# Nanobody substitutions against a cytochrome c-type biogenesis protein

The target is a cytochrome c-type biogenesis protein, or one domain of it: MGAIANDKVVERDKTMHKITKSLKCLVCNGESVYDSNSNFAIAMREFIRSELEQGRDEEQIINDVVSAYGEEILLNPFFSLKTTWLWLLPGLLLILGFYKLFTNKNLSRMGIS

The starting nanobody, numbered sequentially along its chain: QVQLQESGGGLVQAGDSLRLSCAASGRSVSSLTVGWFRQAPGKEREFVAASYETTLYADSVKGRFTISRNNAKNTVYLQMNSLKPEDTAVYYCVANILPSPALFADEEFYPYWGQGTQVTVSS

Backbone model:
Amino acid sequence: MGAIANDKVVERDKTMHKITKSLKCLVCNGESVYDSNSNFAIAMREFIRSELEQGRDEEQIINDVVSAYGEEILLNPFFSLKTTWLWLLPGLLLILGFYKLFTNKNLSRMGIS
Amino acid sequence: QVQLQESGGGLVQAGDSLRLSCAASGRSVSSLTVGWFRQAPGKEREFVAASYETTLYADSVKGRFTISRNNAKNTVYLQMNSLKPEDTAVYYCVANILPSPALFADEEFYPYWGQGTQVTVSS
């Protein structure tokens, strides 16, 4: 039972670090909640620890924080399907164009005049 | 996301009263910690008052200033009585969603700030 309790504490610490590294300190210059010593970050870390001790998982906690503060609190912007699609289309066209140029410009030395 | 807009600042004489308003949008003031900071010319910003379930006042304004809310108008007020020339400053409304009473007096606790309203007290 003691070893199982230590494993749960270690797992909560890992989850705590993961969540706080993904959240922006809104009163800081680009620091994460994990890295910051601001009182905003301190309060946020205490909130997250309390939520984890109550048995809530990472997804529930992040969803609550994003619902409260907006998506601006996330350090890593989510890929949007629309945004990803817009970037994939030009990339796909370049790949297809290069492929067609490579096959159409297959300059065989046998056929060069 | 919370937006704050102050109003009610102006020029008054020492001993007068003035009421500042802070209109909030994005969330109900009943679920926010709302407070006030002020900054006099050439000085550091300082804590004035904050309120959630309990209210904290800076010693320099205790007994003279009162913070209150109107939830229906989503507005927080700072009633300033017995004003002194030392109260001259730009007053900022501040807010956070997390309630951490031990941290209410620290400006780094608050991610949301209004634009500020000037209060000038002449002698």

All structures and effects described here are computed predictions, and none has been confirmed by experiment.

## The middle and far end of CDR3

Q: The nanobody's P101, in CDR3, has no steady contact with the target. What does P101E do?

A: The substitution is predicted to be neutral, and the parent sequence stays. E101 makes no steady contact either, which may explain why the added charge matters so little.

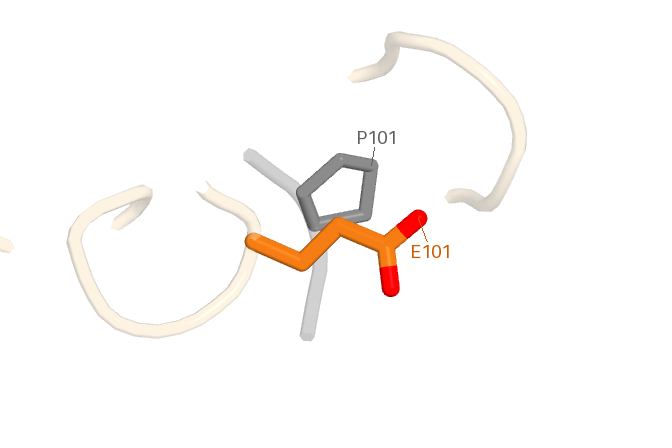
P101E, with no target residue near enough to draw; close-ups show old side chains in gray, new ones in orange and target residues in blue. Dashes in these pictures mark polar contacts in a single prediction; a bond that most other predictions lack is treated as absent in the text.

Q: The nanobody's P111 rests against the target's L26 and F40. How does P111A fare?

A: Predicted affinity is lower, and the variant cannot be placed reliably on the target. Alanine probably gives up both the ring's nonpolar contact and its restraint on the backbone.

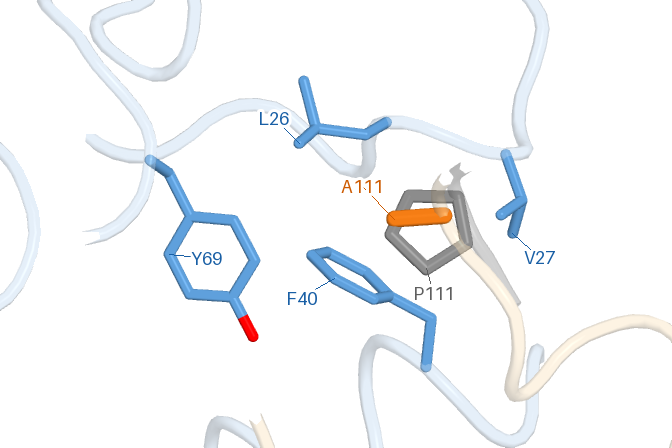
P111A laid onto the parent pose, near the target's L26, V27, F40 and Y69.

Q: The nanobody's L103 touches the target's N39, while its E108 touches the target's S38 and shares a backbone hydrogen bond with F40. What follows from L103R with E108R?

A: The pair is expected to hurt, and the binding pose becomes uncertain. Long, positively charged side chains may crowd this mostly uncharged site, though neither can be blamed individually.

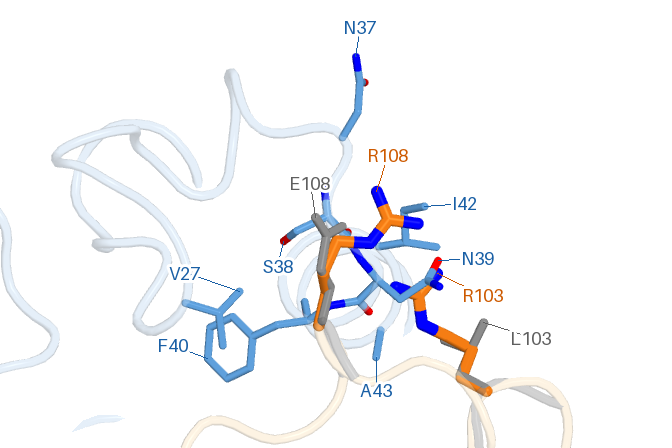
L103R and E108R laid onto the parent pose, around the target's S38, N39 and F40.

## CDR1 and the flanks of CDR3

Q: The nanobody's L98 lies against the target's helical A43, M44 and F47, and its Y112 against the target's Y69. What about L98R with Y112R?

A: This variant comes out behind in the prediction, with no dependable pose. Both substitutions put charge against nonpolar or aromatic surface, and either could be costly.

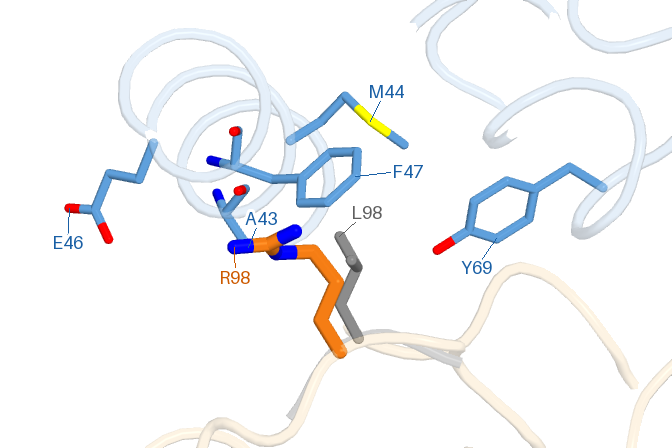
L98R beside the target's A43, M44, E46, F47 and Y69.

Q: In CDR1, the nanobody's R27 grazes the target's A68. What if R27V is combined with L98Y, at the leucine facing the target's A43, M44 and F47?

A: The combination is predicted to be deleterious, and its placement is unclear. Tyrosine may be too large for the space leucine fills, but R27V could also contribute.

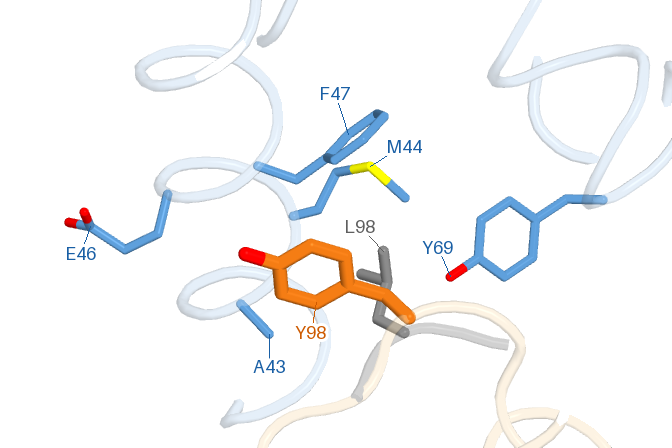
L98Y beside the target's A43, M44, E46, F47 and Y69.

Q: The nanobody's N96 hydrogen-bonds to the target's Y69, and its D106 both touches and hydrogen-bonds to the target's N39. How do N96V and D106T fare together?

A: Predicted affinity is lower, and no reliable pose emerges. Valine has no side-chain hydrogen-bonding group, and threonine lacks aspartate's charge, so either polar contact may suffer.

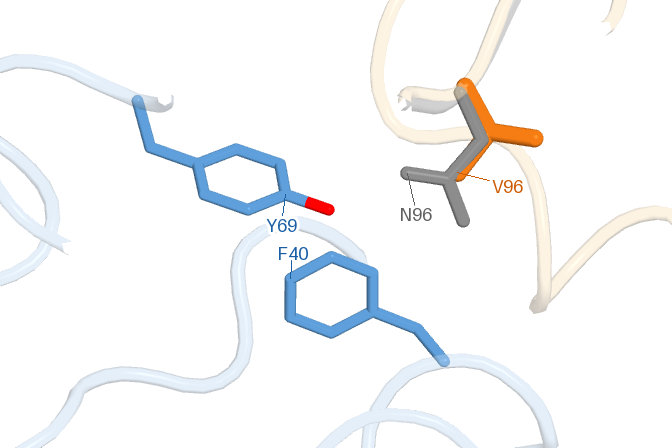
N96V laid onto the parent pose, near the target's F40 and Y69.

Q: What does N96S do alone, at the asparagine bonded to the target's Y69?

A: It is predicted to be harmless but brings no gain, so N96 stays. A small polar residue seems tolerable here, although the pose is too uncertain to say whether serine keeps the bond.

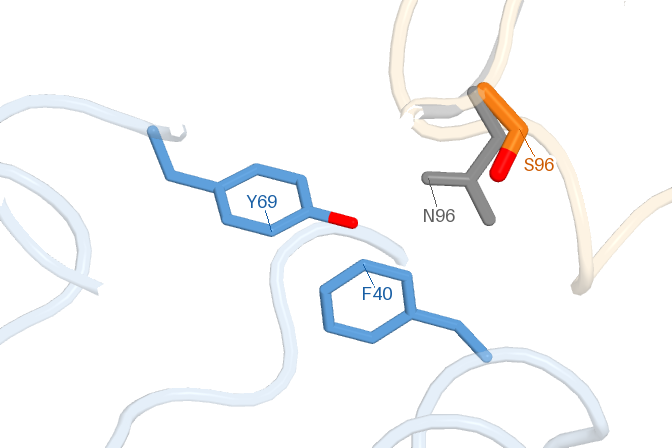
N96S laid onto the parent pose, near the target's F40 and Y69.

Q: The nanobody's R27 brushes the target's A68, and its P111 meets the target's L26 and F40. What is the effect of R27W with P111F?

A: Together they are predicted to be harmful, leaving the pose unresolved. Since P111A also hurts the prediction, losing proline is a plausible cause, though the tryptophan's share is unknown.

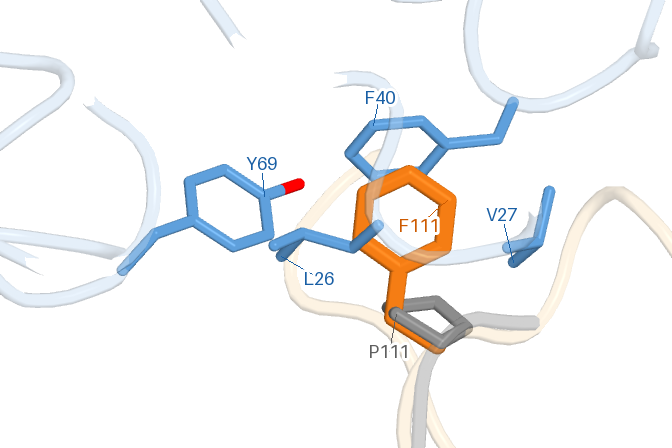
P111F laid onto the parent pose, near the target's L26, V27, F40 and Y69.

Q: The nanobody's I97 sits against the target's A68 and Y69, while its Y110 only skims the target's V27. What about I97T with Y110F?

A: Predicted affinity is probably lower, and the parent sequence is retained. No trustworthy pose is available, but threonine's hydroxyl may suit this nonpolar contact poorly. The effect of Y110F cannot be separated out.

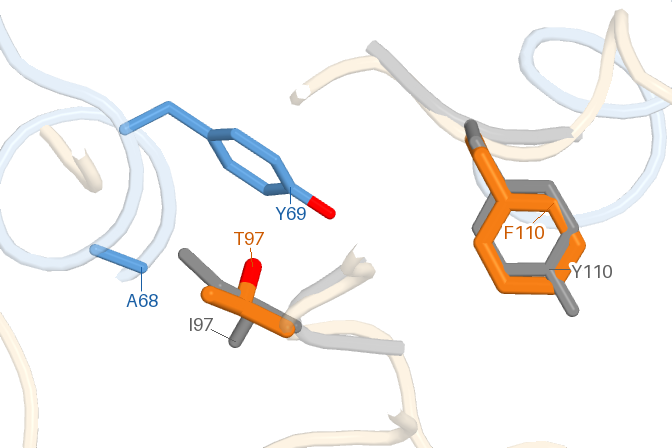
I97T and Y110F laid onto the parent pose, with the target's A68 and Y69.

Q: What happens when R27P alone replaces the CDR1 arginine that grazes the target's A68?

A: Predicted affinity is higher, and R27P joins the parent sequence. P27 has no steady target contact, so contacts do not explain the gain. Proline may hold CDR1 in a favorable shape.

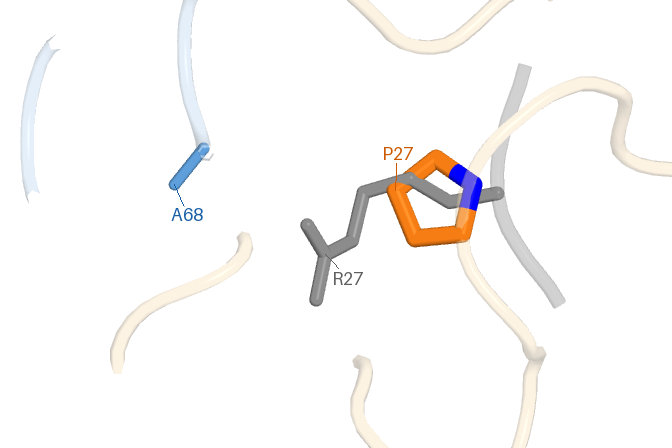
R27P near the target's A68.

## CDR3 along the target's helices

Q: The nanobody's F109 leans on the target's N39 and A43. What does F109Y do?

A: It is predicted to be beneficial and is carried forward. Y109 still meets the target's A43 but not N39 in this model, and the nanobody's L98 loses its contact with A43. These losses do not account for the gain. The added hydroxyl may suit a partly exposed position.

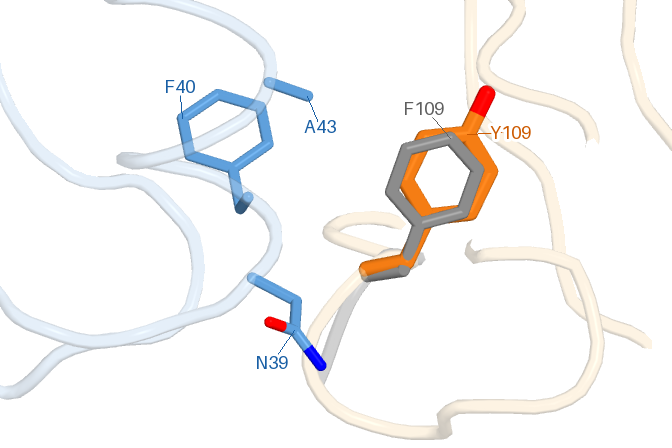
F109Y beside the target's N39, F40 and A43.

Q: The nanobody's I97 contacts the target's A68 and Y69. How does I97V compare?

A: The two come out level in the prediction, and I97 stays. Valine reaches the same target residues, suggesting that a slightly smaller branched, nonpolar side chain is enough.

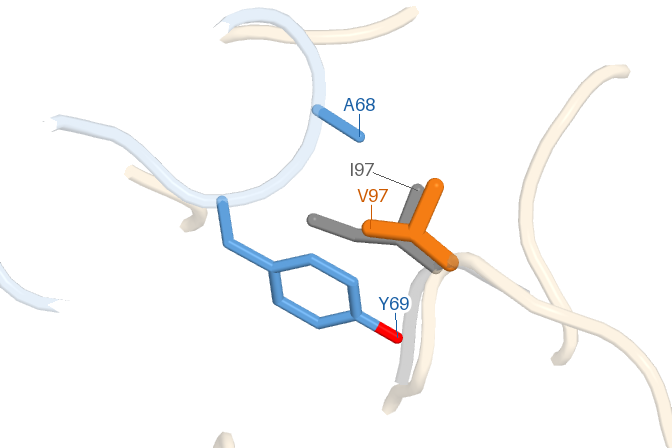
I97V against the target's A68 and Y69.

Q: The nanobody's P101 still lacks a steady target contact. What does P101E do in the parent sequence carrying R27P and F109Y?

A: Predicted affinity is essentially unchanged, and the substitution is not kept. Glutamate again finds no steady partner, consistent with a position outside the interface.

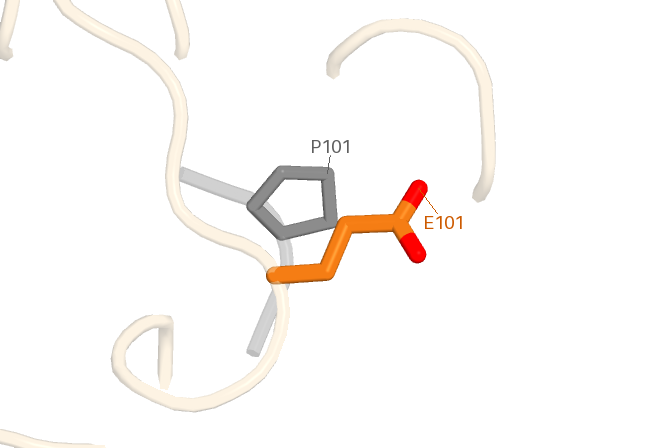
P101E, with no target residue close enough to be shown.

## Around the target's S38 and N39

Q: The nanobody's F104 has no steady target contact, and its E108 now holds only the backbone hydrogen bond to the target's F40. What follows from F104A with E108S?

A: The pair comes out far ahead in the prediction, and both enter the parent sequence. S108 keeps the bond to the target's F40, touches S38 and hydrogen-bonds to the backbone of N39. A104 remains without steady contact.

Elsewhere, the nanobody's L98 regains the target's A43, and its L103 gains contact with the target's I42 and a backbone hydrogen bond to N39. The nanobody's D106 loses its hydrogen bond to the target's N39. Smaller side chains may let CDR3 settle closer, with serine supplying a short polar link, but neither substitution is tested alone.

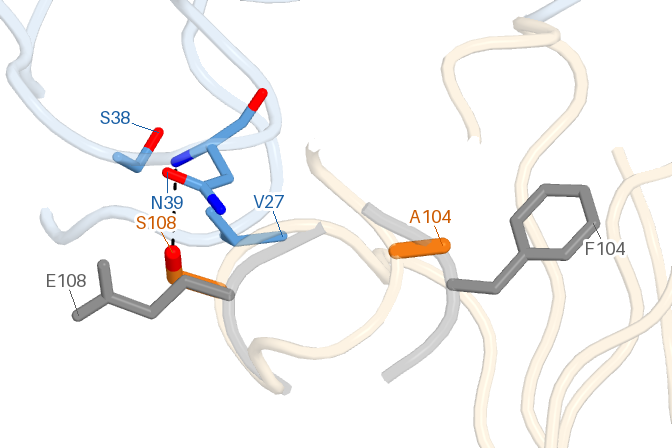
E108S and F104A, with the target's V27, S38 and N39.

Q: The nanobody's S100 lightly touches the target's A43 and E46, and its S108 engages the target's S38, N39 and F40. What about S100G with S108L?

A: Predicted affinity is much lower. G100 has no steady contact, and L108 meets the target's V27 instead of serine's partners, losing the hydrogen bonds. Leucine probably fits this polar spot badly, and glycine may also loosen the loop.

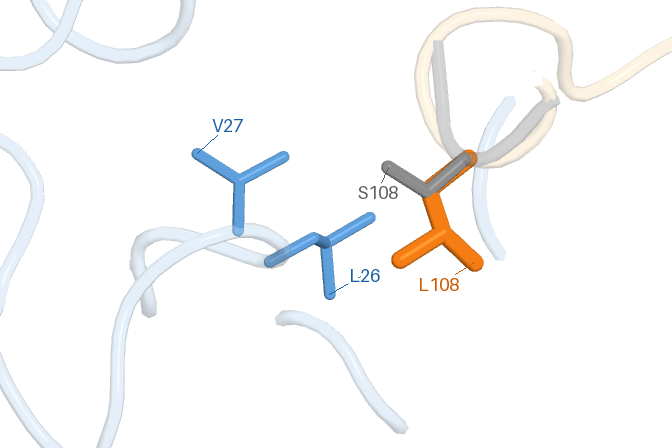
S108L near the target's L26 and V27, with the old binder laid onto the new pose.

Q: The nanobody's D106 rests on the target's N39, and its S108 bonds to the target's backbone at N39 and F40. How do D106H and S108H fare?

A: They are expected to hurt badly, and the variant has no well-defined pose. Histidine can form hydrogen bonds, but its ring may be too bulky at either position.

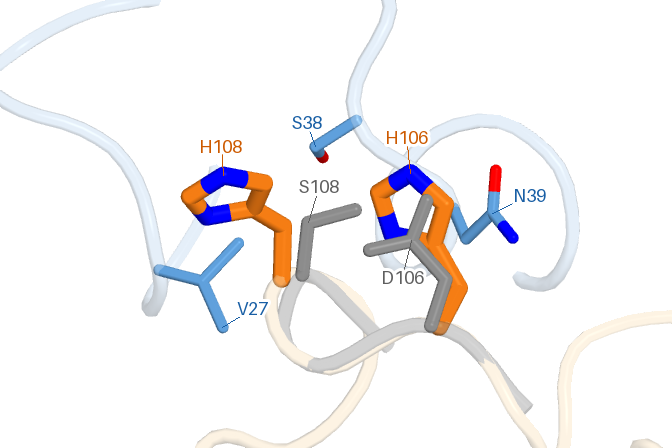
S108H and D106H laid onto the parent pose, near the target's V27, S38 and N39.

Q: The nanobody's S100 skims the target's A43 and E46, and its D106 touches the target's N39. What does S100E with D106N do?

A: This variant falls far behind in the prediction. E100 touches the target's A43 and N106 still meets N39, so the contacts offer little explanation. E100 may be repelled by the target's E46, or the charge of the nanobody's D106 may help organize the loop.

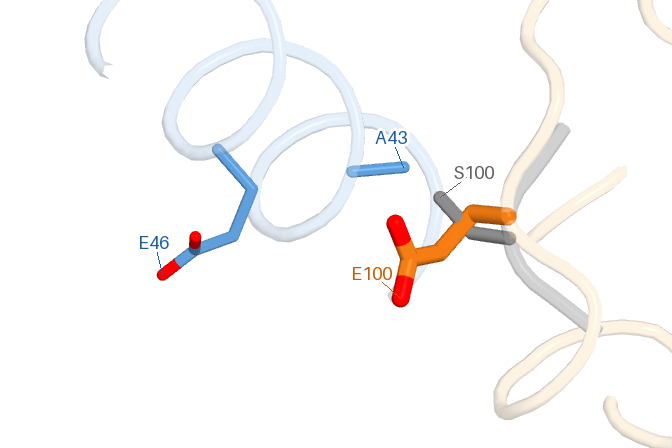
S100E beside the target's A43 and E46.

## The base of CDR3

Q: The nanobody's N96 hydrogen-bonds to the target's Y69, and its Y112 lies against that same tyrosine. What is the effect of N96D with Y112L?

A: The pair is predicted to be strongly deleterious. Both new residues keep their contacts with the target's Y69, but the interface shifts. The nanobody's Q1 and V2 gain backbone hydrogen bonds to the target's S67 and A68, respectively, and its L98 reaches the target's F40.

Meanwhile, the nanobody's L103 loses its bond to the target's N39 and its contacts with I42 and A43. The new charge or the missing aromatic ring may tilt the nanobody away from that part of the helix.

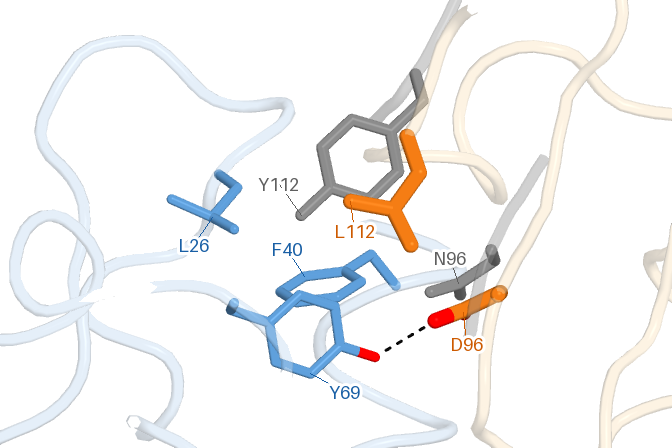
N96D and Y112L near the target's L26, F40 and Y69.

Q: The nanobody's P111 now nestles against the target's L26, V27 and F40. How does P111Y fare?

A: Predicted affinity is far lower, although tyrosine touches the same target residues. Since the smaller alanine also hurts the prediction, proline's particular shape and backbone restraint probably matter more than contact alone.

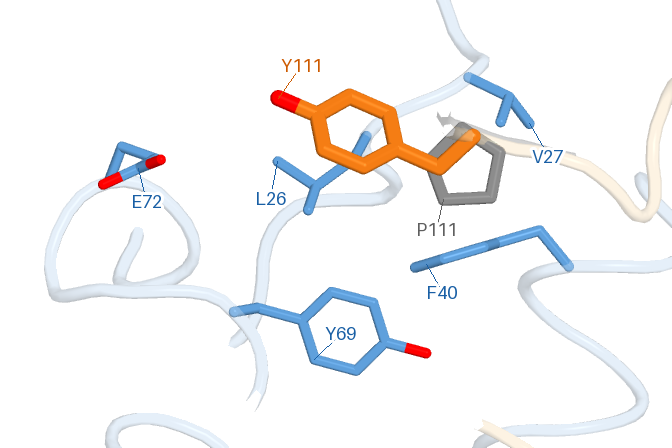
P111Y among the target's L26, V27, F40, Y69 and E72.

## What the target asks of a binder

The best design carries R27P, F104A, E108S and F109Y, and its predicted affinity is far higher than that of the starting nanobody: QVQLQESGGGLVQAGDSLRLSCAASGPSVSSLTVGWFRQAPGKEREFVAASYETTLYADSVKGRFTISRNNAKNTVYLQMNSLKPEDTAVYYCVANILPSPALAADESYYPYWGQGTQVTVSS

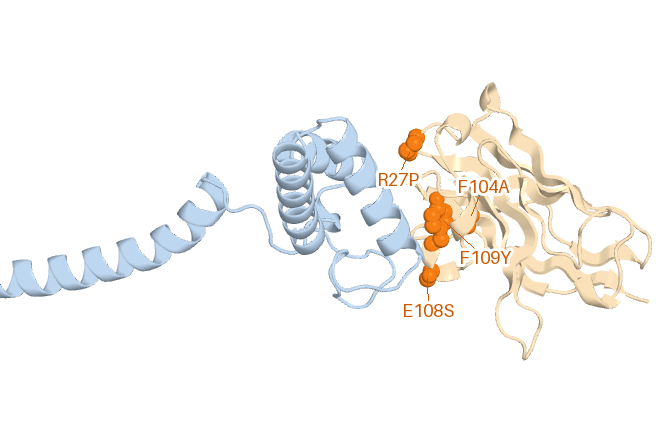
The whole final complex, with the target in pale blue, the nanobody in pale orange and side chains that differ from the start as orange spheres.

CDR3 carries the confidently modelled interface, and the predictions favor nonpolar side chains along the target's helices. The nanobody's L98 covers the target's A43, M44 and F47, and its L103 meets N39, I42 and A43. Tyrosine is preferred over phenylalanine at nanobody position 109, where it touches the target's N39 and A43 in the best design.

Around the target's A68 and Y69, the predictions favor isoleucine or valine at nanobody position 97 and support keeping Y112. Position 96 takes a small, uncharged polar residue, asparagine or serine.

At the target's S38 to F40, the favored design has a small hydrogen-bonding serine at nanobody position 108, with A104 and D106 in the same loop. Proline is favored at position 111, against the target's L26, V27 and F40, and at position 27, where the predicted benefit appears indirect. Position 101 tolerates glutamate.

The clearest thing to avoid is replacing the nanobody's P111. The predictions also discourage arginine at the nonpolar contacts, bulky residues at 98 or 108, changes to D106, and negative charge at 96 or 100, although these cautions rest on paired substitutions.